# Nanobody mutations against an MPN domain-containing protein

The target is an MPN domain-containing protein from Alphaproteobacteria.

Target sequence: MFDNWRAVTDYARAELAGQMTEQARTLYLDGRNQLISEKIQEGTVDTAPLYPREVVRGALEAGASALILIHNHPSGDPTPASADISVTRVVVEAAKVFDISVHDHLIVGRGEVFSMRGRGLL

Starting nanobody, numbered sequentially like the target: QVQLQESGGGLVQPGGSLRLSCAASGSTFSLLFQGWYRQDPGKGRELVALIDDEGVTYYAGSVKGRFTISRDNAKNTVYLEMSSLKPEDTAVYYCNAIYIISSYSAAVFWGQGTQVTVSS

In silico complex, binder last:
Amino acid sequence: MFDNWRAVTDYARAELAGQMTEQARTLYLDGRNQLISEKIQEGTVDTAPLYPREVVRGALEAGASALILIHNHPSGDPTPASADISVTRVVVEAAKVFDISVHDHLIVGRGEVFSMRGRGLL
Amino acid sequence: QVQLQESGGGLVQPGGSLRLSCAASGSTFSLLFQGWYRQDPGKGRELVALIDDEGVTYYAGSVKGRFTISRDNAKNTVYLEMSSLKPEDTAVYYCNAIYIISSYSAAVFWGQGTQVTVSS
Repeated sequence: MFDNWRAVTDYARAELAGQMTEQARTLYLDGRNQLISEKIQEGTVDTAPLYPREVVRGALEAGASALILIHNHPSGDPTPASADISVTRVVVEAAKVFDISVHDHLIVGRGEVFSMRGRGLL
Repeated sequence: QVQLQESGGGLVQPGGSLRLSCAASGSTFSLLFQGWYRQDPGKGRELVALIDDEGVTYYAGSVKGRFTISRDNAKNTVYLEMSSLKPEDTAVYYCNAIYIISSYSAAVFWGQGTQVTVSS
């Protein structure tokens, strides 16, 4: 299901576009990129709460081989903040110890989705 | 800089018990995870047990109910209590620790390994 870019970005837009506060979602995937589970974390008005410990622990509990990080910017601008990039790199490095792949971190704006992998940030 | 020292391995009969210890030194970084792994010759390392910085634990299915991971923060030491040991538990056991070392970086540090042999 989430084995192609369009499916993931369509999901991200449908669920997160137009949200008034930041929300983060982690999609946990099996070895065939089938969705096992989804974890939703509500942010404050300023930032989504994306904690590497909780992301990686969730992957182990789900038995995931891979994950996708998603969050929105209520401003409508999907450009990542430096903190978004920093936390993603910590997740990638920690997950690697457990052979868990981080496929992408998607940021949803008003009409656009920014892909960190597509822009070489991962 | 960060050093992990394992102890407690050895030879034990099936059904027996062992306690592995992993003492960490030299770290001023923020802890994310500490864990125990094992490796048979010719195979990759397998996660056995994990404990995070809040004390939440995870166990591989093959050891659940028989092994217990714990941490003594005062001694900066993580333990693996192994009971009801089986011949298939024979392996080299490694501990590790994963730290946040900067605002955008994490690092893993490994111990040297300790042999556990379960045989009659």

All structures and binding effects here are computed, not measured, and may be mistaken.

## CDR1 and the surface around target R53

Step 1 is F33D, in CDR1, where the phenyl ring rests against target R53, V56 and F98. The result is a large predicted loss, and the variant cannot be placed reliably on the target. Aspartate might seem to suit an arginine, but it probably leaves the greasy V56 and F98 poorly covered.

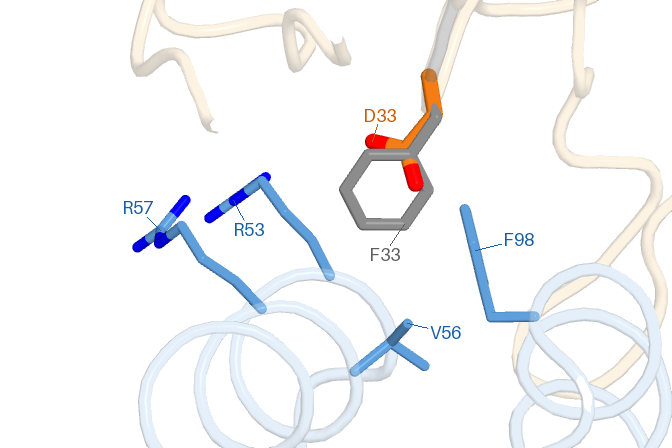
F33D laid onto the earlier pose near target R53, V56, R57 and F98, with the old side chain gray, the new one orange and target residues blue. Throughout, dashed lines are the polar contacts of just the one model drawn; the discussion ignores those that don't recur across predictions.

Step 2 tries L32I/Y104K/S105N. Binder L32 touches target R53, while in CDR3, Y104 lies against target S86 and S105 hydrogen-bonds to target E93. The calculation strongly disfavors the trio and finds no dependable binding mode. Lysine near target R89 could be repelled, but the mutations cannot be separated here.

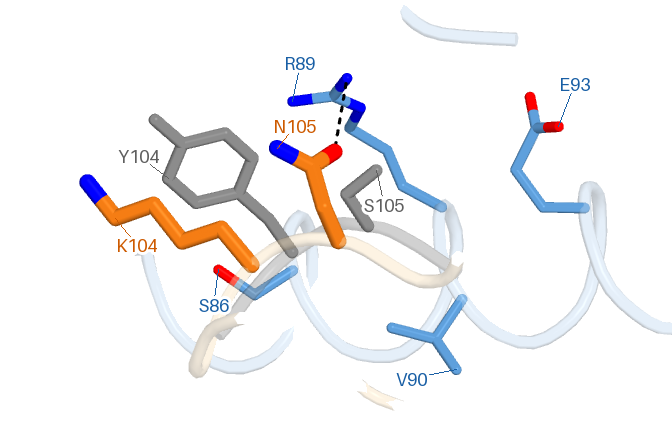
Y104K and S105N with target S86, R89, V90 and E93.

Step 3, F33Y, adds only a hydroxyl to the ring that meets target R53, V56 and F98. This brings a large predicted loss and an uncertain pose. The site may lack room or a partner for a polar tip.

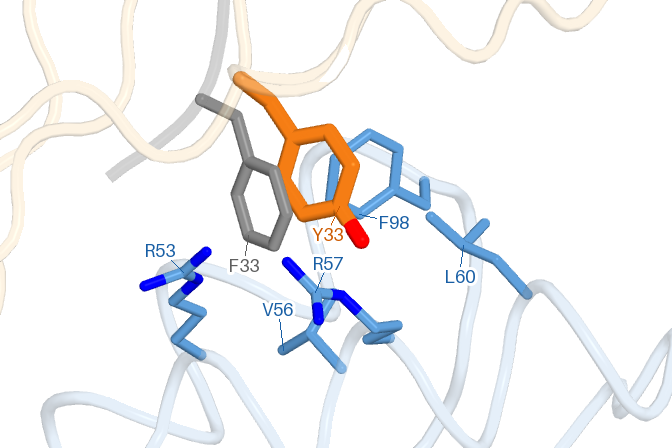
F33Y among target R53, V56, R57, L60 and F98.

Step 4 combines Q34M/E54D/V108T. Binder Q34 has no stable contact, E54 in CDR2 lies along target R53 and salt-bridges to it, and V108 in CDR3 touches target V97. The set is heavily disfavored by the calculation, with no trustworthy placement. A shorter acid or a polar group beside V97 could each contribute.

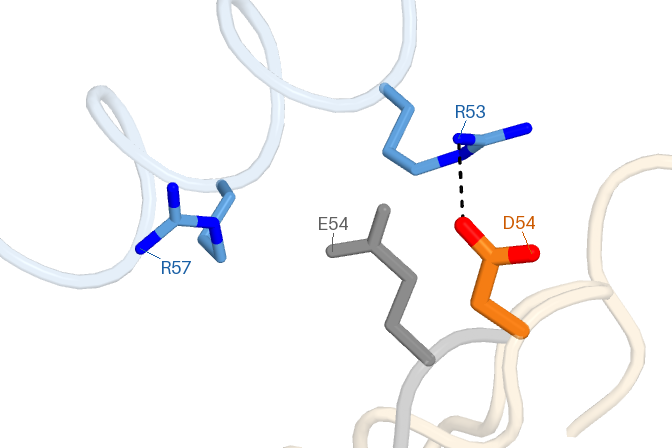
E54D beside target R53 and R57.

Step 5 takes L32I alone, reshaping the side chain that leans on target R53. The predicted loss is large, and the pose is again unresolved. Isoleucine branches closer to the backbone, which may spoil the fit or the loop's shape. This mutation could by itself account for step 2.

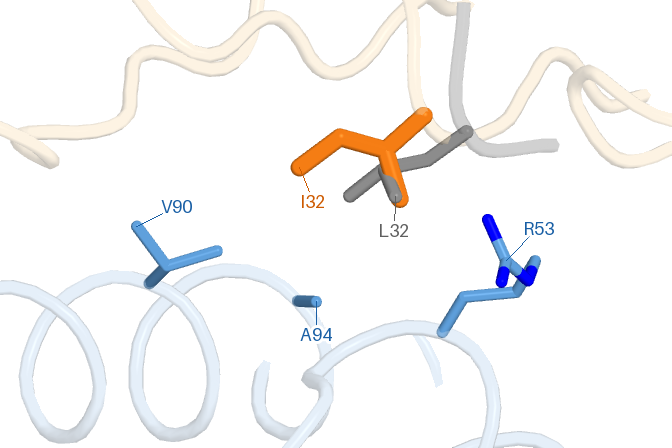
L32I with target R53, V90 and A94.

Step 6 is F33N/Y58R/S105G. It replaces the ring against target R53, V56 and F98, a CDR2 tyrosine on target L60, and the serine bonded to target E93. The calculation strongly disfavors it and settles on no clear arrangement. The result fits a need for a nonpolar residue at binder position 33, though the other mutations may matter too.

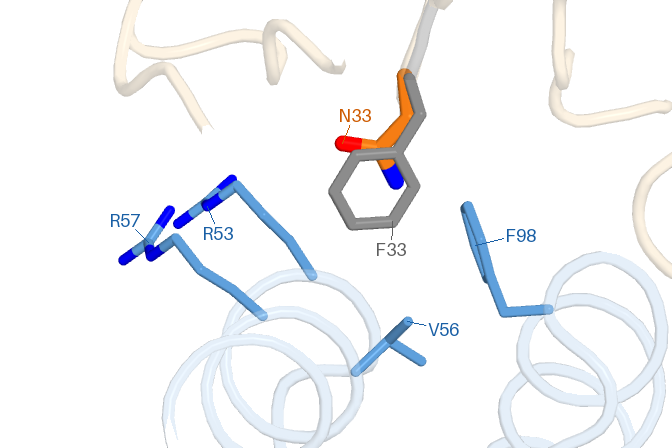
F33N laid onto the earlier pose, near target R53, V56, R57 and F98.

## CDR2 and the target arginines

Step 7 makes D52S. This binder aspartate sits against target R53 and forms a salt bridge with target R57. A large predicted loss follows, without a reliable pose. Serine can hydrogen-bond, but it likely cannot replace a negative charge between two arginines.

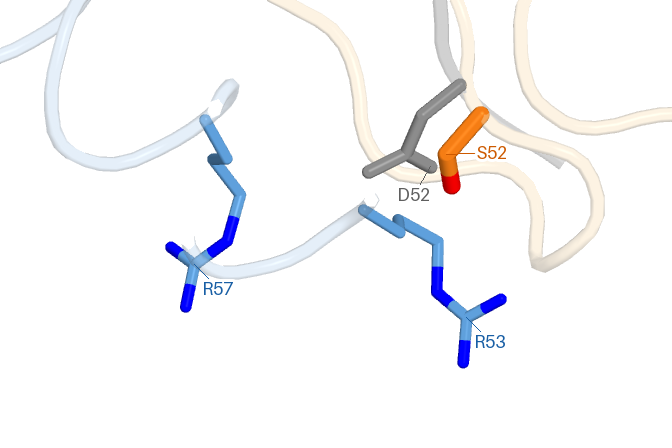
D52S next to target R53 and R57.

Step 8 tries D52Q/I98M/A106M. Besides that same aspartate, it changes binder I98, which contacts target V97 and F98, and binder A106, whose backbone hydrogen-bonds to target E93. It is sharply disfavored by the calculation, and its placement is uncertain. Losing the charge may be enough, although the longer methionines could also crowd the interface.

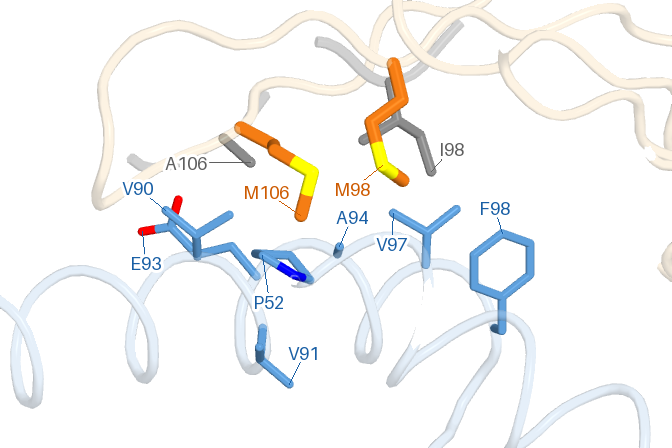
A106M and I98M laid onto the earlier pose, with target residues including E93, A94, V97 and F98.

Step 9 is D53S/E54D/S103F. Both binder acids form salt bridges with target R53, while S103 in CDR3 only grazes target S86 and V90. This is a predicted loss, though milder than the earlier ones. Binder S53 now hydrogen-bonds to the arginine, D54 keeps its salt bridge with less packing, and F103 adds little contact. A looser hold on target R53 is a plausible cause.

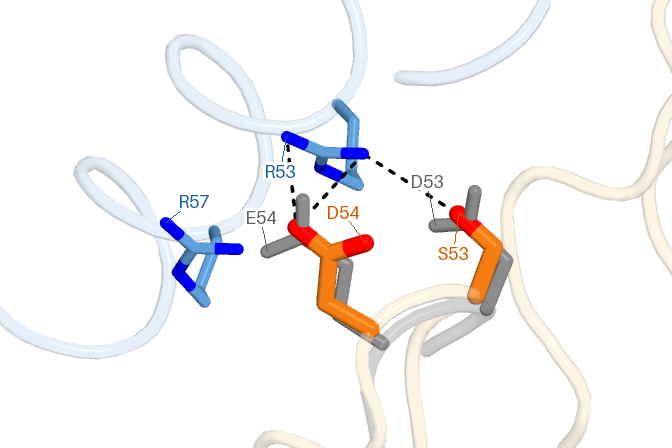
E54D and D53S with target R53 and R57.

## CDR3 near target S86, and the neighboring loops

Step 10, still from the starting sequence, is Y104D, replacing the tyrosine that lies against target S86. The calculation favors it, and it becomes the working design. D104 keeps the S86 contact and also reaches target R89, forming a salt bridge. Elsewhere, binder L47 picks up target L60, Y58 picks up target E61, and I100 picks up target V90. Pairing with a previously unused positive charge probably drives the gain and may help seat the loop.

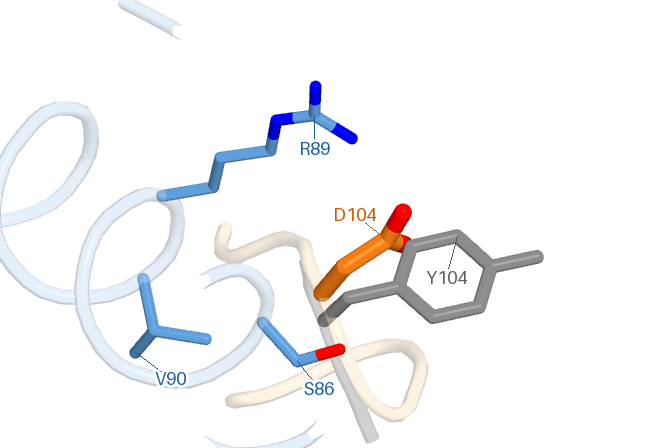
Y104D with target S86, R89 and V90.

Step 11 applies L32F/F33Y/D104N to this working design. Here binder L32 touches target P52 and R53, F33 touches target R53 and V56, and D104 pairs with target R89. The outcome is a large predicted loss, with no credible pose. F33Y was already costly alone, and asparagine cannot form the salt bridge, so L32F cannot be judged separately.

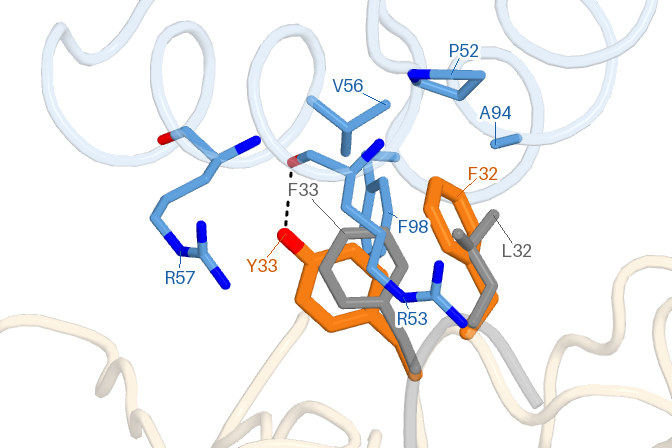
F33Y and L32F with target residues including P52, R53, V56 and F98.

## CDR2 along target R53 to E61

Step 12, D52F, puts a ring in place of the acid that touches target R53 and pairs with R57. It is strongly disfavored by the calculation. F52 does lie against both arginines, and binder E54 takes up a salt bridge with R57. Binder F33 gains target A94 but loses R53, binder Y37 gains target F98 as binder I98 loses it, and Y58 leaves target E61. As with serine and glutamine, the missing charge is a likely problem, and the ring's bulk may also displace its neighbors.

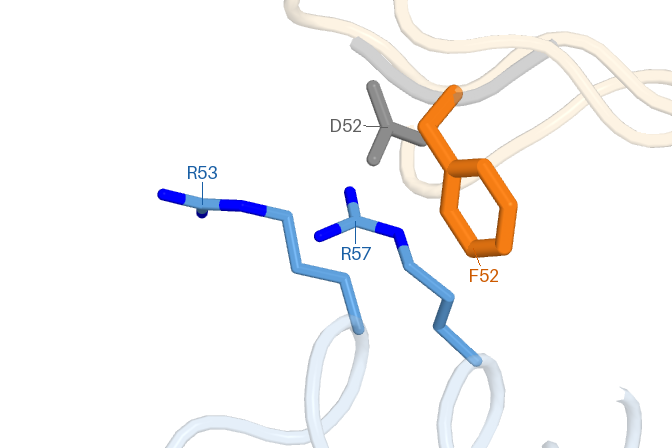
D52F against target R53 and R57.

Step 13 combines E54D/S103F/V108E, changing a salt-bridge partner of target R53, the serine skimming target S86 and V90, and the valine on target V97. The predicted loss is large, and no pose stands out. E54D and S103F both appeared in step 9 with the pose intact. That casts suspicion on V108E, which puts a charge against a hydrophobic residue, but the backgrounds differ.

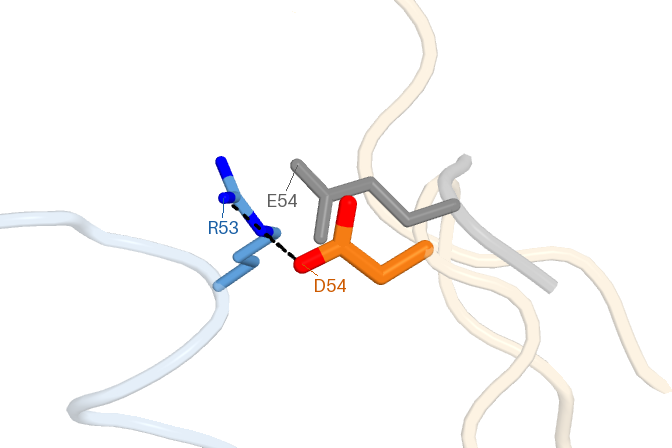
E54D beside target R53.

Step 14 is Y58G, removing the side chain that covers target L60 and E61. The calculation disfavors it by a wide margin. Glycine makes no lasting contact, and the nanobody shifts. Binder L32 and D52 lose their packing against target R53, and L50 replaces L47 on target L60. New hydrogen bonds, from the binder L31 backbone to target R53 and from binder Y37 to the target V97 backbone, do not compensate. A sizable side chain here appears to brace the whole pose.

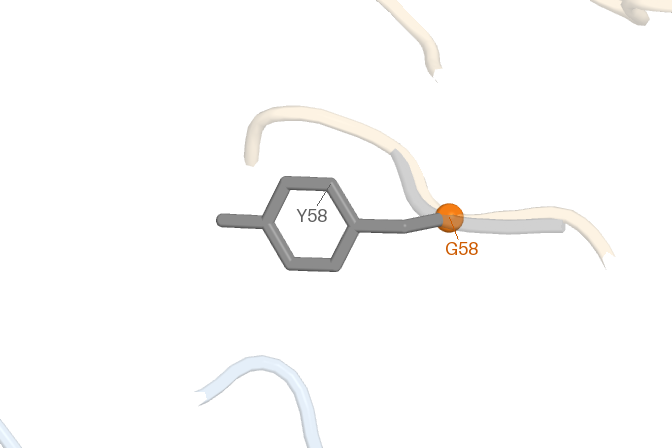
Y58G, with the old binder laid onto the new pose and no target residue close enough to draw.

## The CDR3 edge and the patch around target L60 and F98

Step 15 tries S103Y, at the serine that just brushes target S86 and V90. The calculation is essentially indifferent, so the working design keeps only Y104D. The tyrosine does settle against S86, but a contact at the rim seems to add little.

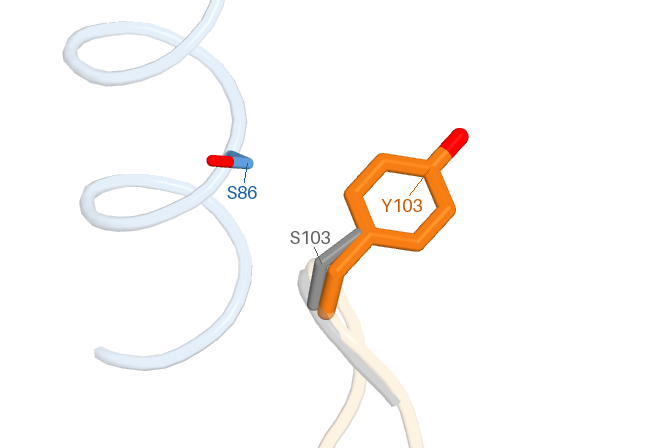
S103Y next to target S86.

Step 16 is Y58H/N96W/S103L. Binder Y58 covers target L60 and E61, N96 in CDR3 only skims target V97, and S103 skims target S86 and V90. The combination is a predicted gain and is carried forward. H58 keeps L60 but not E61, W96 rests against target F98, and L103 stays marginal. Binder Y37 gains a hydrogen bond to the target V97 backbone, and L50 takes over from L47 on target L60. Tryptophan covering more hydrophobic surface is an attractive explanation, but no variant isolates it.

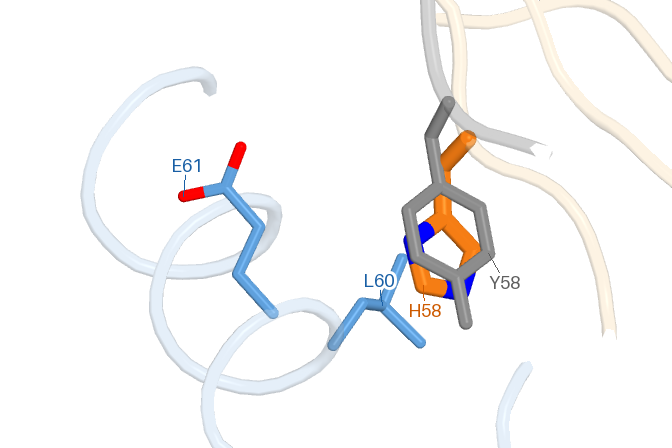
Y58H with target L60 and E61.

## What this target wants from a binder

The best design carries Y58H/N96W/S103L/Y104D. It is a large predicted gain over the start, and its interface is modelled with confidence.

Its sequence: QVQLQESGGGLVQPGGSLRLSCAASGSTFSLLFQGWYRQDPGKGRELVALIDDEGVTHYAGSVKGRFTISRDNAKNTVYLEMSSLKPEDTAVYYCWAIYIISLDSAAVFWGQGTQVTVSS

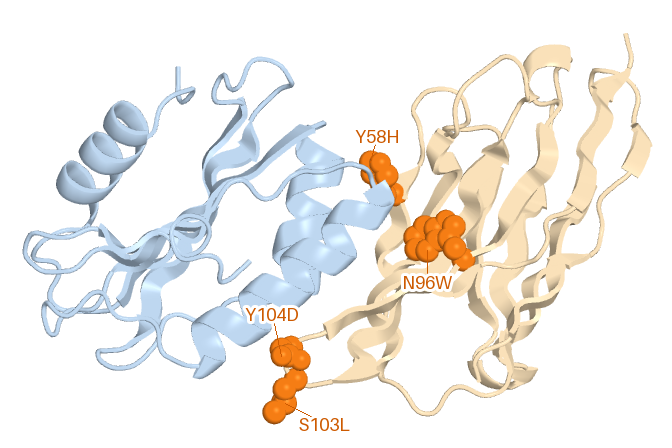
The final complex, with the target pale blue, the binder pale orange and side chains that differ from the start as orange spheres.

The predictions favor acids facing the target's helical arginines: binder D52 for R57, D53 and E54 for R53, and D104 for R89. The evidence is clearest at positions 52 and 104, which were changed alone.

They also favor close nonpolar cover of the hydrophobic surface. Binder L32 and F33 fit against target R53, with F33 extending to V56 and F98. Binder L47, L50, W96 and I98 surround target F98, I98 and V108 cover target V97, and I100 meets target V90. Position 58 appears to need a substantial side chain, such as tyrosine or histidine, over target L60. Binder S105 and the A106 backbone hydrogen-bond to target E93, though neither was tested alone.

The changes to avoid, by these predictions, are polar groups at binder position 33, isoleucine at 32, loss of the acid at 52, glycine at 58 and, less certainly, a polar or charged residue at 108. Position 103 appears to tolerate extra bulk while gaining little from it.